Side-chain substitutions in a minibinder against a heme oxygenase

The target was a biliverdin-producing heme oxygenase from Sphingosinicellaceae, possibly one domain of it: MTETALGAFSTVAMNPSLRHELRVATADVHARLHLHAGLAAVAAERIDVSGYRQLLLRLYGFYLPFENAAGLEPVRSGWLATDLTALATPESRLATAALCATLPRLDSPQAVLGAMYVVEGSALGGRGLARQLNCILGDATLSGRRFFASDGVDTGRAWRAFVDRIDRVANRDRKIVIDAAIETFCCFETWMDGWEAAGNA

The starting design was a 77-residue helical minibinder: DEEIRRAAFELIRYFRRGELPFYIQYFMDQDDAFQRRIFRYLLRRDRRLYRRVLDYFKDIFPDDPLFRELEREYRRR

Predicted starting complex, target first:
Amino acid sequence: MTETALGAFSTVAMNPSLRHELRVATADVHARLHLHAGLAAVAAERIDVSGYRQLLLRLYGFYLPFENAAGLEPVRSGWLATDLTALATPESRLATAALCATLPRLDSPQAVLGAMYVVEGSALGGRGLARQLNCILGDATLSGRRFFASDGVDTGRAWRAFVDRIDRVANRDRKIVIDAAIETFCCFETWMDGWEAAGNA
Amino acid sequence: DEEIRRAAFELIRYFRRGELPFYIQYFMDQDDAFQRRIFRYLLRRDRRLYRRVLDYFKDIFPDDPLFRELEREYRRR
Repeated sequence: MTETALGAFSTVAMNPSLRHELRVATADVHARLHLHAGLAAVAAERIDVSGYRQLLLRLYGFYLPFENAAGLEPVRSGWLATDLTALATPESRLATAALCATLPRLDSPQAVLGAMYVVEGSALGGRGLARQLNCILGDATLSGRRFFASDGVDTGRAWRAFVDRIDRVANRDRKIVIDAAIETFCCFETWMDGWEAAGNA
Repeated sequence: DEEIRRAAFELIRYFRRGELPFYIQYFMDQDDAFQRRIFRYLLRRDRRLYRRVLDYFKDIFPDDPLFRELEREYRRR
């Protein structure tokens, strides 16, 4: 009664886009990830080679099982493996790298799409972070930073294509997409908390 | 207006600290109208800073028509 009497023609009641809902629903965990010590050290140009190698190993431990469980091509885990090799990481360390066991639910195309909101969105900032690695990698090549640079990918075009897919999601599937995005962020955050700045050689 | 001012202020802070990568996802996830308003606010406030920030976004997103449009606005003002 009171809502109808006070806001019968409110434009605020218009159905927001799924992209808007995703942004709102994931804002808190996204903001917390900006405080991750390893990522912050990259952004501040204060990460050293040992800490960076450990960061890539942690990321590899997430993306390898994630891409496998999602039925995705191993693009990001492949970049991470290539970068780790370029940083002279022994093959035995890759083979025994800790792998994330607590993954988001990836049991439908809509759940995978929600998880990919997290993955594709993070790639937007990654190209900027790749530039911040000049302090330890120099500025001549992508060696060691292919993951952050999204080597061979136009991230803006990829993001725009992804948004088009998001915009086409049926209303009944919106909750699945949103829940999967939140879960993916939370799983990633929890996994990344295990990153250790110092790696003993 | 207050929301735009706050967002533009955050953009400037992240840019000067070398932390703009953390702002990019937030910015690109906004609709076009919001994105334009942030840049237009910045253009009115500091034309040289607008140039530097726009160059950064154009480097990362070279084929995005929004930043091409914003380049044309820079030349007109």

Nothing was tested at the bench, so all structures and binding effects here are computed predictions.

The binder's second helix lay against target His30, His34, Leu39 and the stretch from Gly121 to Leu129. Its fourth helix met target Arg127 and Arg131, and the following loop reached target Arg160. Each variant was built on the best design so far, the current lead, and substituted residues are always the binder's.

1. Gln30 to Tyr changed a loop residue that only grazed target Arg19 and Arg23. Under this variant, interaction with the target was predicted to be favored, and it became the current lead. Tyr30 rested against target Arg23, probably because a flat ring offers arginine a broader surface than glutamine does. Binder Leu20 also picked up contacts with target His34, Leu39 and Ala40.

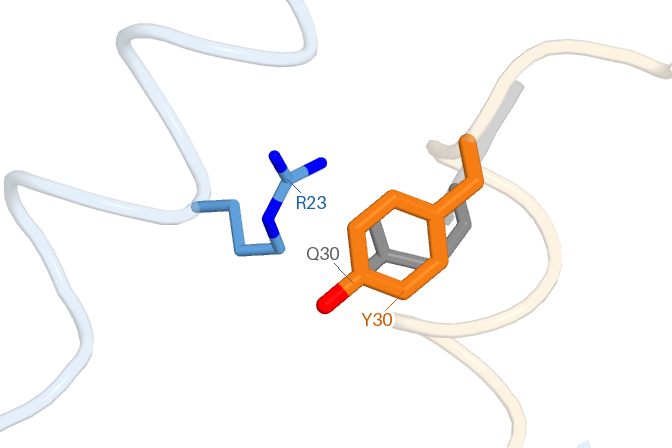
Gln30 to Tyr beside target Arg23, with the old side chain gray, the new one orange and target residues blue. Throughout, dashed lines are the polar contacts of just the one model drawn; a bond that most other predictions lack is treated as absent in the text.

2. Asp64 to Trp replaced a loop residue salt-bridged to target Arg160. The substitution compromised predicted affinity and was dropped. Trp64 found no lasting partner, so the likely cost was a charge pair given up for nothing.

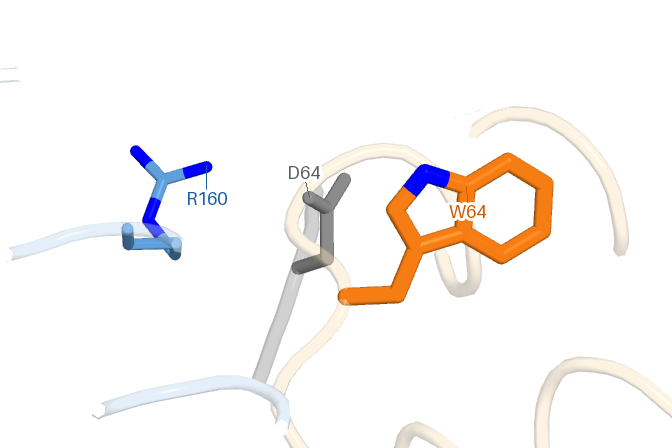
Asp64 to Trp, with target Arg160.

3. Phe22 to Ile, Gln25 to Leu and Ile60 to Thr came together. Phe22 had lain against target His30, Leu33, His34 and Leu39, Gln25 had hydrogen-bonded to the backbone of target Tyr117, and Ile60 had touched target Leu124, Arg127 and Thr155. Compared with the current lead, the set was predicted to reduce affinity sharply. The binder could no longer be placed reliably, so there were no trustworthy contacts from which to apportion blame.

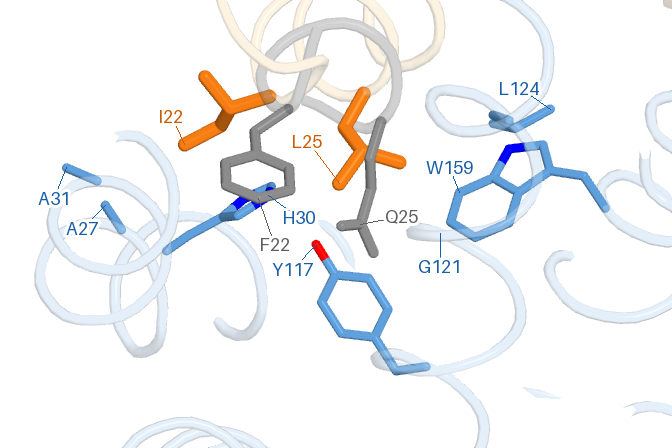
Gln25 to Leu and Phe22 to Ile, with target His30, Tyr117, Gly121, Leu124 and Trp159.

4. Gly18 to Leu, Phe22 to Tyr and Asp59 to Tyr were combined. Gly18 had skimmed target Ala43 and Ala44, Phe22 had occupied the patch around target His34 and Leu39, and Asp59 had paired with target Arg127. The combination was roughly binding-neutral in the model and was not kept. Leu18 made little contact. Tyr22 stayed in the patch and hydrogen-bonded to the backbone of target Leu39, while Tyr59 leaned on target Arg127 and Arg131. The ring contacts may have offset the lost salt bridge.

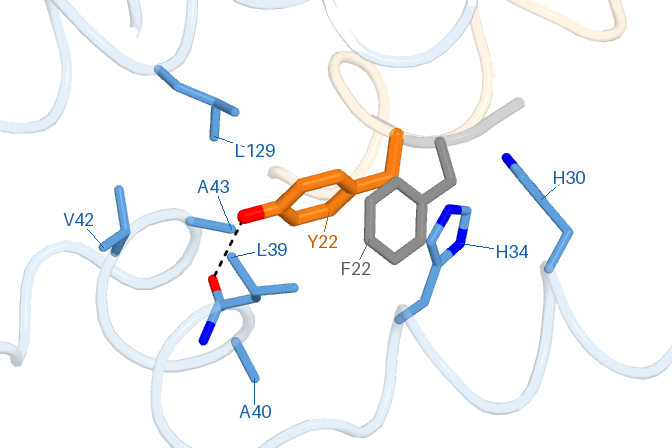
Phe22 to Tyr, with target His30, His34, Leu39, Ala43 and Leu129.

5. Tyr23 to Met altered a second-helix residue that merely brushed target His30 and His34. The predicted verdict was an equivalent binder, and the current lead stood. Met23 made no persistent contact and the pose shifted, suggesting that this side chain contributed little either way.

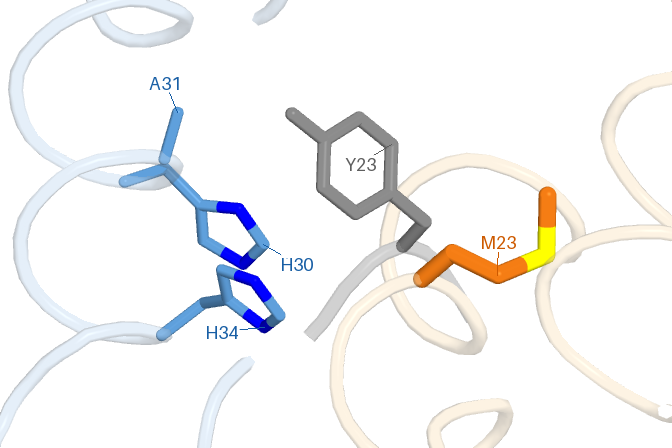
Tyr23 to Met, with target His30, Ala31 and His34.

6. Asp29 to Gln changed a residue that touched target Arg19 and hydrogen-bonded to target Tyr117. The expected effect on affinity was beneficial, and this became the current lead. Gln29 kept the bond to target Tyr117, added hydrogen bonding with target Arg19 and reached target Trp159. Its longer side chain, which can donate as well as accept hydrogen bonds, probably helped. The pose also shifted, and binder Glu10 paired with target Arg23.

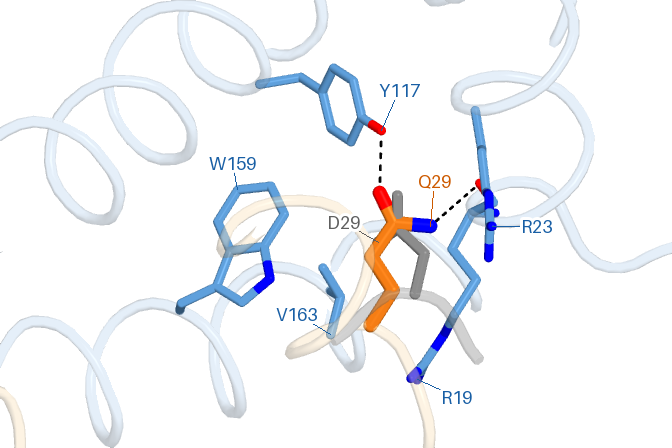
Asp29 to Gln, with target Arg19, Arg23, Tyr117 and Trp159.

7. Gln25 to Glu put a charge on a residue that hydrogen-bonded to target His30 and the backbone of target Tyr117, and touched target Gly121 and Trp159. Predicted interaction was essentially unaffected, so the current lead stayed. Glu25 instead bonded to target His30 and His34, and binder Tyr26 also engaged target His34. This looked like an even exchange of polar partners.

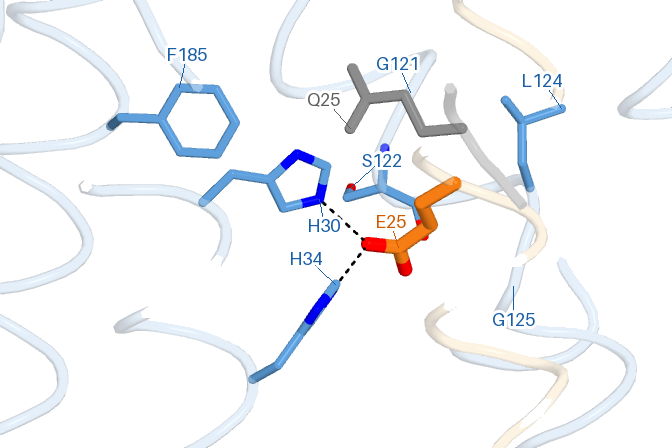
Gln25 to Glu, with target His30, His34, Gly121 and Gly125.

8. Phe22 to Asn, Tyr56 to Glu and Leu66 to Tyr were made at once. Phe22 had sat against target His34, Leu39 and Ala43, Tyr56 had rested on target Arg131, and Leu66 had grazed target Arg160. Together they severely compromised predicted affinity. Glu56 gained a salt bridge to target Arg131 and Tyr66 stayed peripheral, but Asn22 scarcely reached its patch and the pose moved. A small polar group facing that largely nonpolar surface was a plausible cause, though it was not tested alone.

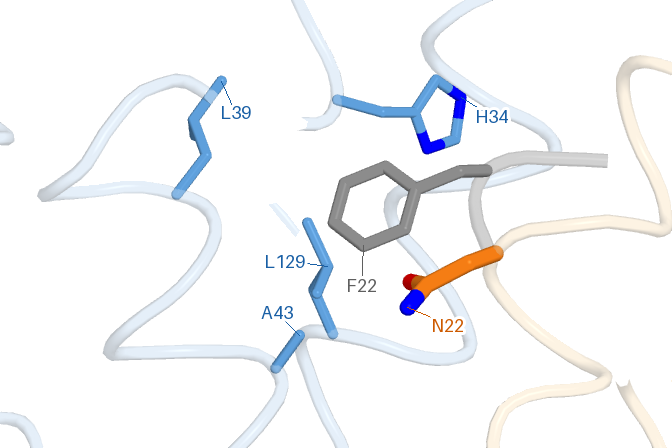
Phe22 to Asn, with target His34, Leu39, Ala43 and Leu129.

9. Glu10 to Val, Phe22 to Ile and Phe61 to Trp came next. Glu10 had paired with target Arg23, Phe22 had covered target His34, Leu39 and Ala43, and Phe61 had touched target Leu124 and Gly156. Relative to the current lead, they were predicted to reduce affinity. Trp61 kept its predecessor's contacts and hydrogen-bonded to target Thr155, but Val10 lost the salt bridge and Ile22 held only target His34. Either loss could have mattered.

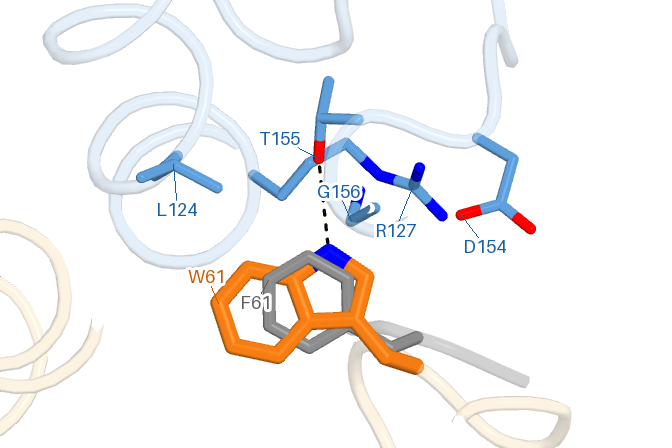
Phe61 to Trp, with target Leu124, Thr155 and Gly156.

10. Ala7 to Met, Gly18 to Arg and Gln25 to Glu were combined. Ala7 and Gly18 had no consistent target partner, while Gln25 bonded to target His30 and the backbone of target Tyr117. Applied to the current lead, the set favored binding in the model, and all three were carried forward. Arg18 formed a salt bridge with target Glu45 and a backbone hydrogen bond to target Gln132. Glu25 again engaged target His30 and His34, Met7 stayed off the interface, and binder Glu3 replaced Glu10 as partner to target Arg23. Since Glu25 alone had been neutral, Arg18 was a reasonable explanation, but its share was never isolated.

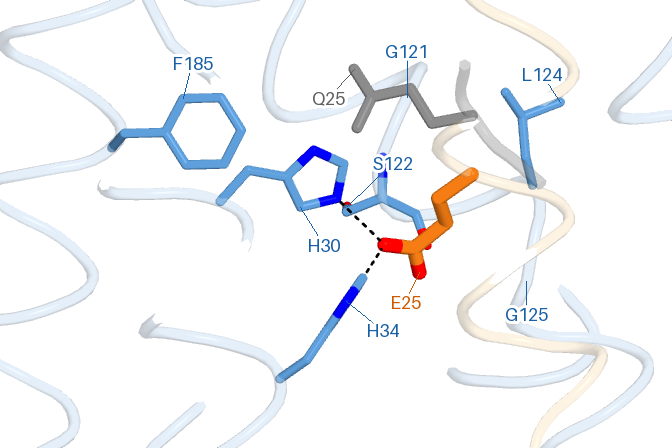
Gln25 to Glu, with target His30, His34, Leu124 and Gly125.

11. Phe9 to Ala, Tyr26 to Ala and Asp59 to Arg went in together. Phe9 lay off the interface, Tyr26 touched target His30 and bonded to target His34, and Asp59 paired with target Arg131. The predicted verdict was a badly impaired binder. Ala26 hardly reached target His30, and Arg59 put positive charge beside target Arg131. Lost packing and repulsion could both have contributed, as could an effect of Ala9 on the fold.

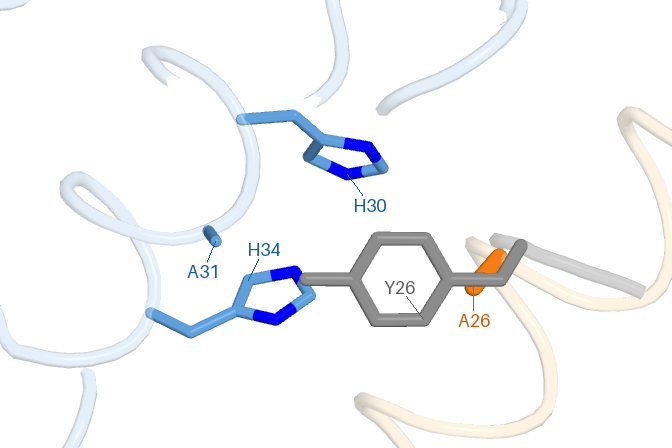
Tyr26 to Ala, with target His30, Ala31 and His34.

12. Ile24 to Phe, Arg36 to Glu and Tyr50 to Ala formed one variant. Only Ile24 had a regular target partner, Leu124. The expected effect on affinity was detrimental. Phe24 still met target Leu124 and the other two remained out of contact, although binder Gln35 lost its bond to target Arg160. The contacts offered no clear explanation.

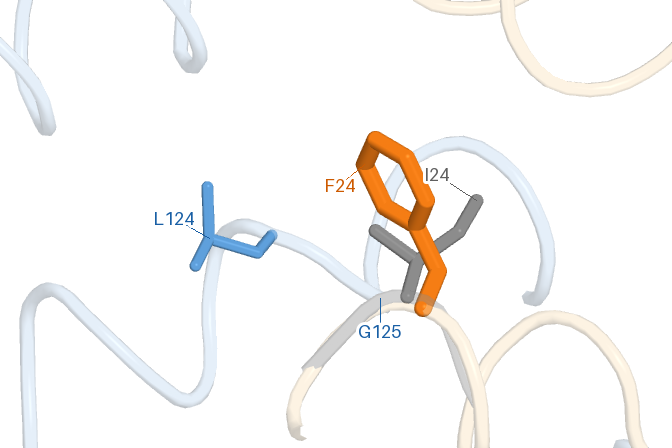
Ile24 to Phe, with target Leu124 and Gly125.

13. Glu10 to Arg reversed a first-helix charge that had no stable target contact in the current lead. Under this variant, interaction was predicted to be disfavored. Arg10 made no contact either, so the cause was unclear. Because Glu10 had earlier paired with target Arg23, longer-range repulsion was one possibility.

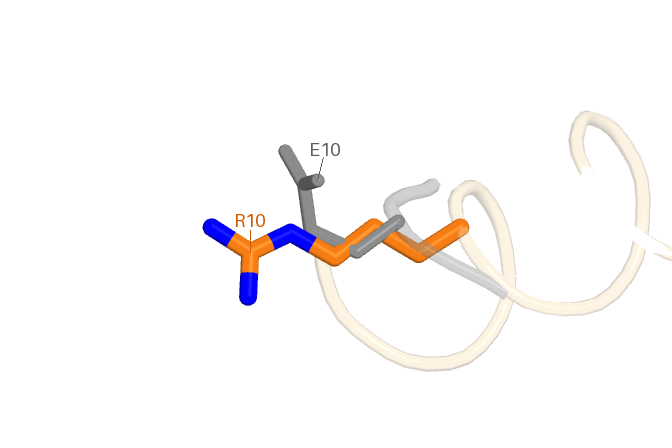
Glu10 to Arg, with no target residue near enough to draw.

14. Phe22 to Leu replaced the ring lying against target His34, Leu39, Ala43 and Leu129. This substitution greatly compromised predicted affinity. Leu22 no longer reached target Leu39, and binder Pro21 and Tyr26 lost contacts nearby. Hydrophobicity alone apparently did not suffice. A need for a broad ring would also fit the neutral variant containing Tyr22 and the poorer ones containing Ile22 or Asn22.

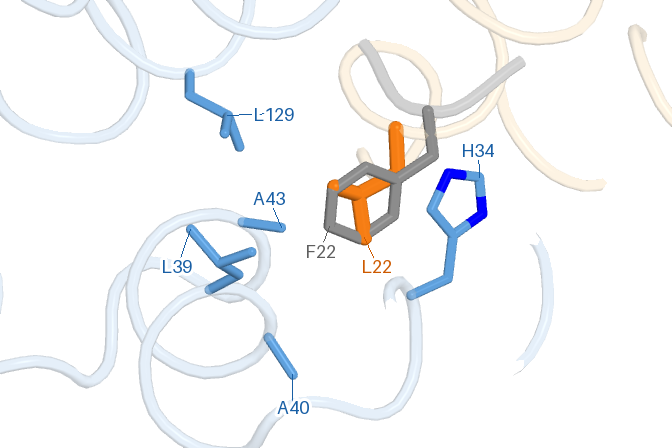
Phe22 to Leu, with target His34, Leu39, Ala43 and Leu129.

15. Glu3 to Tyr, Asp31 to Ala and Ile60 to Val were combined. Glu3 had paired with target Arg23, Asp31 had brushed target Arg19, and Ile60 had rested on target Arg127. Compared with the current lead, they were predicted to reduce affinity substantially. Ala31 and Val60 kept similar contacts, but Tyr3 lost the salt bridge and binder Arg18 let go of target Glu45 and Gln132. Removing acids from a positively charged region may have hurt, though no substitution could be singled out.

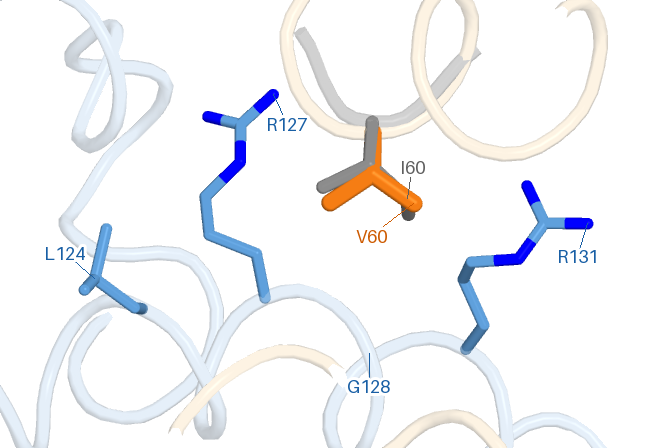
Ile60 to Val, with target Leu124, Arg127 and Arg131.

16. Phe57 to Gly removed a fourth-helix side chain that did not reliably touch the target. It strongly disfavored binding in the model. Gly57 made no contact, yet binder Arg18, Pro21 and Ile24 each lost an interaction. Glycine is a poor helix former and may have left an internal cavity, so the damage was probably to the binder's own structure.

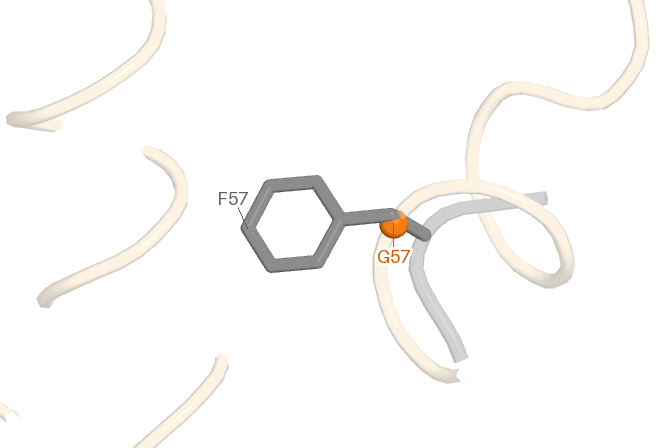
Phe57 to Gly, with no target residue near enough to draw.

The best design overall was variant 10, carrying Ala7 to Met, Gly18 to Arg, Gln25 to Glu, Asp29 to Gln and Gln30 to Tyr. It was predicted to bind far better than the start, with a confidently modelled interface.

Final sequence: DEEIRRMAFELIRYFRRRELPFYIEYFMQYDDAFQRRIFRYLLRRDRRLYRRVLDYFKDIFPDDPLFRELEREYRRR

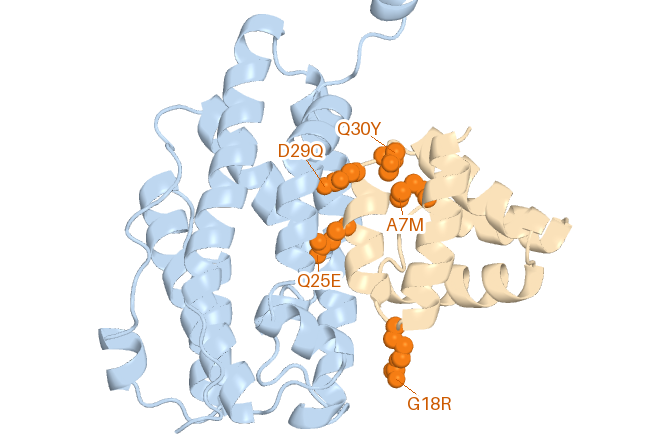
The final complex, with the target pale blue, the binder pale orange and side chains that differ from the start as orange spheres.

For this target, the predictions favored an interface built around the binder's second helix. Position 22 preferred an aromatic ring over target His34, Leu39, Ala43 and Leu129, flanked by Pro21 against target Gly125 and Gly128, and by Ile24 and Met28 against target Leu124. Gln or Glu served at position 25, with Tyr26 alongside the target histidines. Gln29 near target Tyr117 and Tyr30 against target Arg23 each improved the prediction as single substitutions.

Around that center, the predictions favored complementary charges: Asp64 opposite target Arg160 and, on evidence from combined substitutions only, Asp59 opposite target Arg131, Glu3 opposite target Arg23 and Arg18 opposite target Glu45. They argued against non-aromatic residues at position 22, added positive charge near the target's arginines, and stripping away likely structural residues such as Phe57, even though they make no direct contact.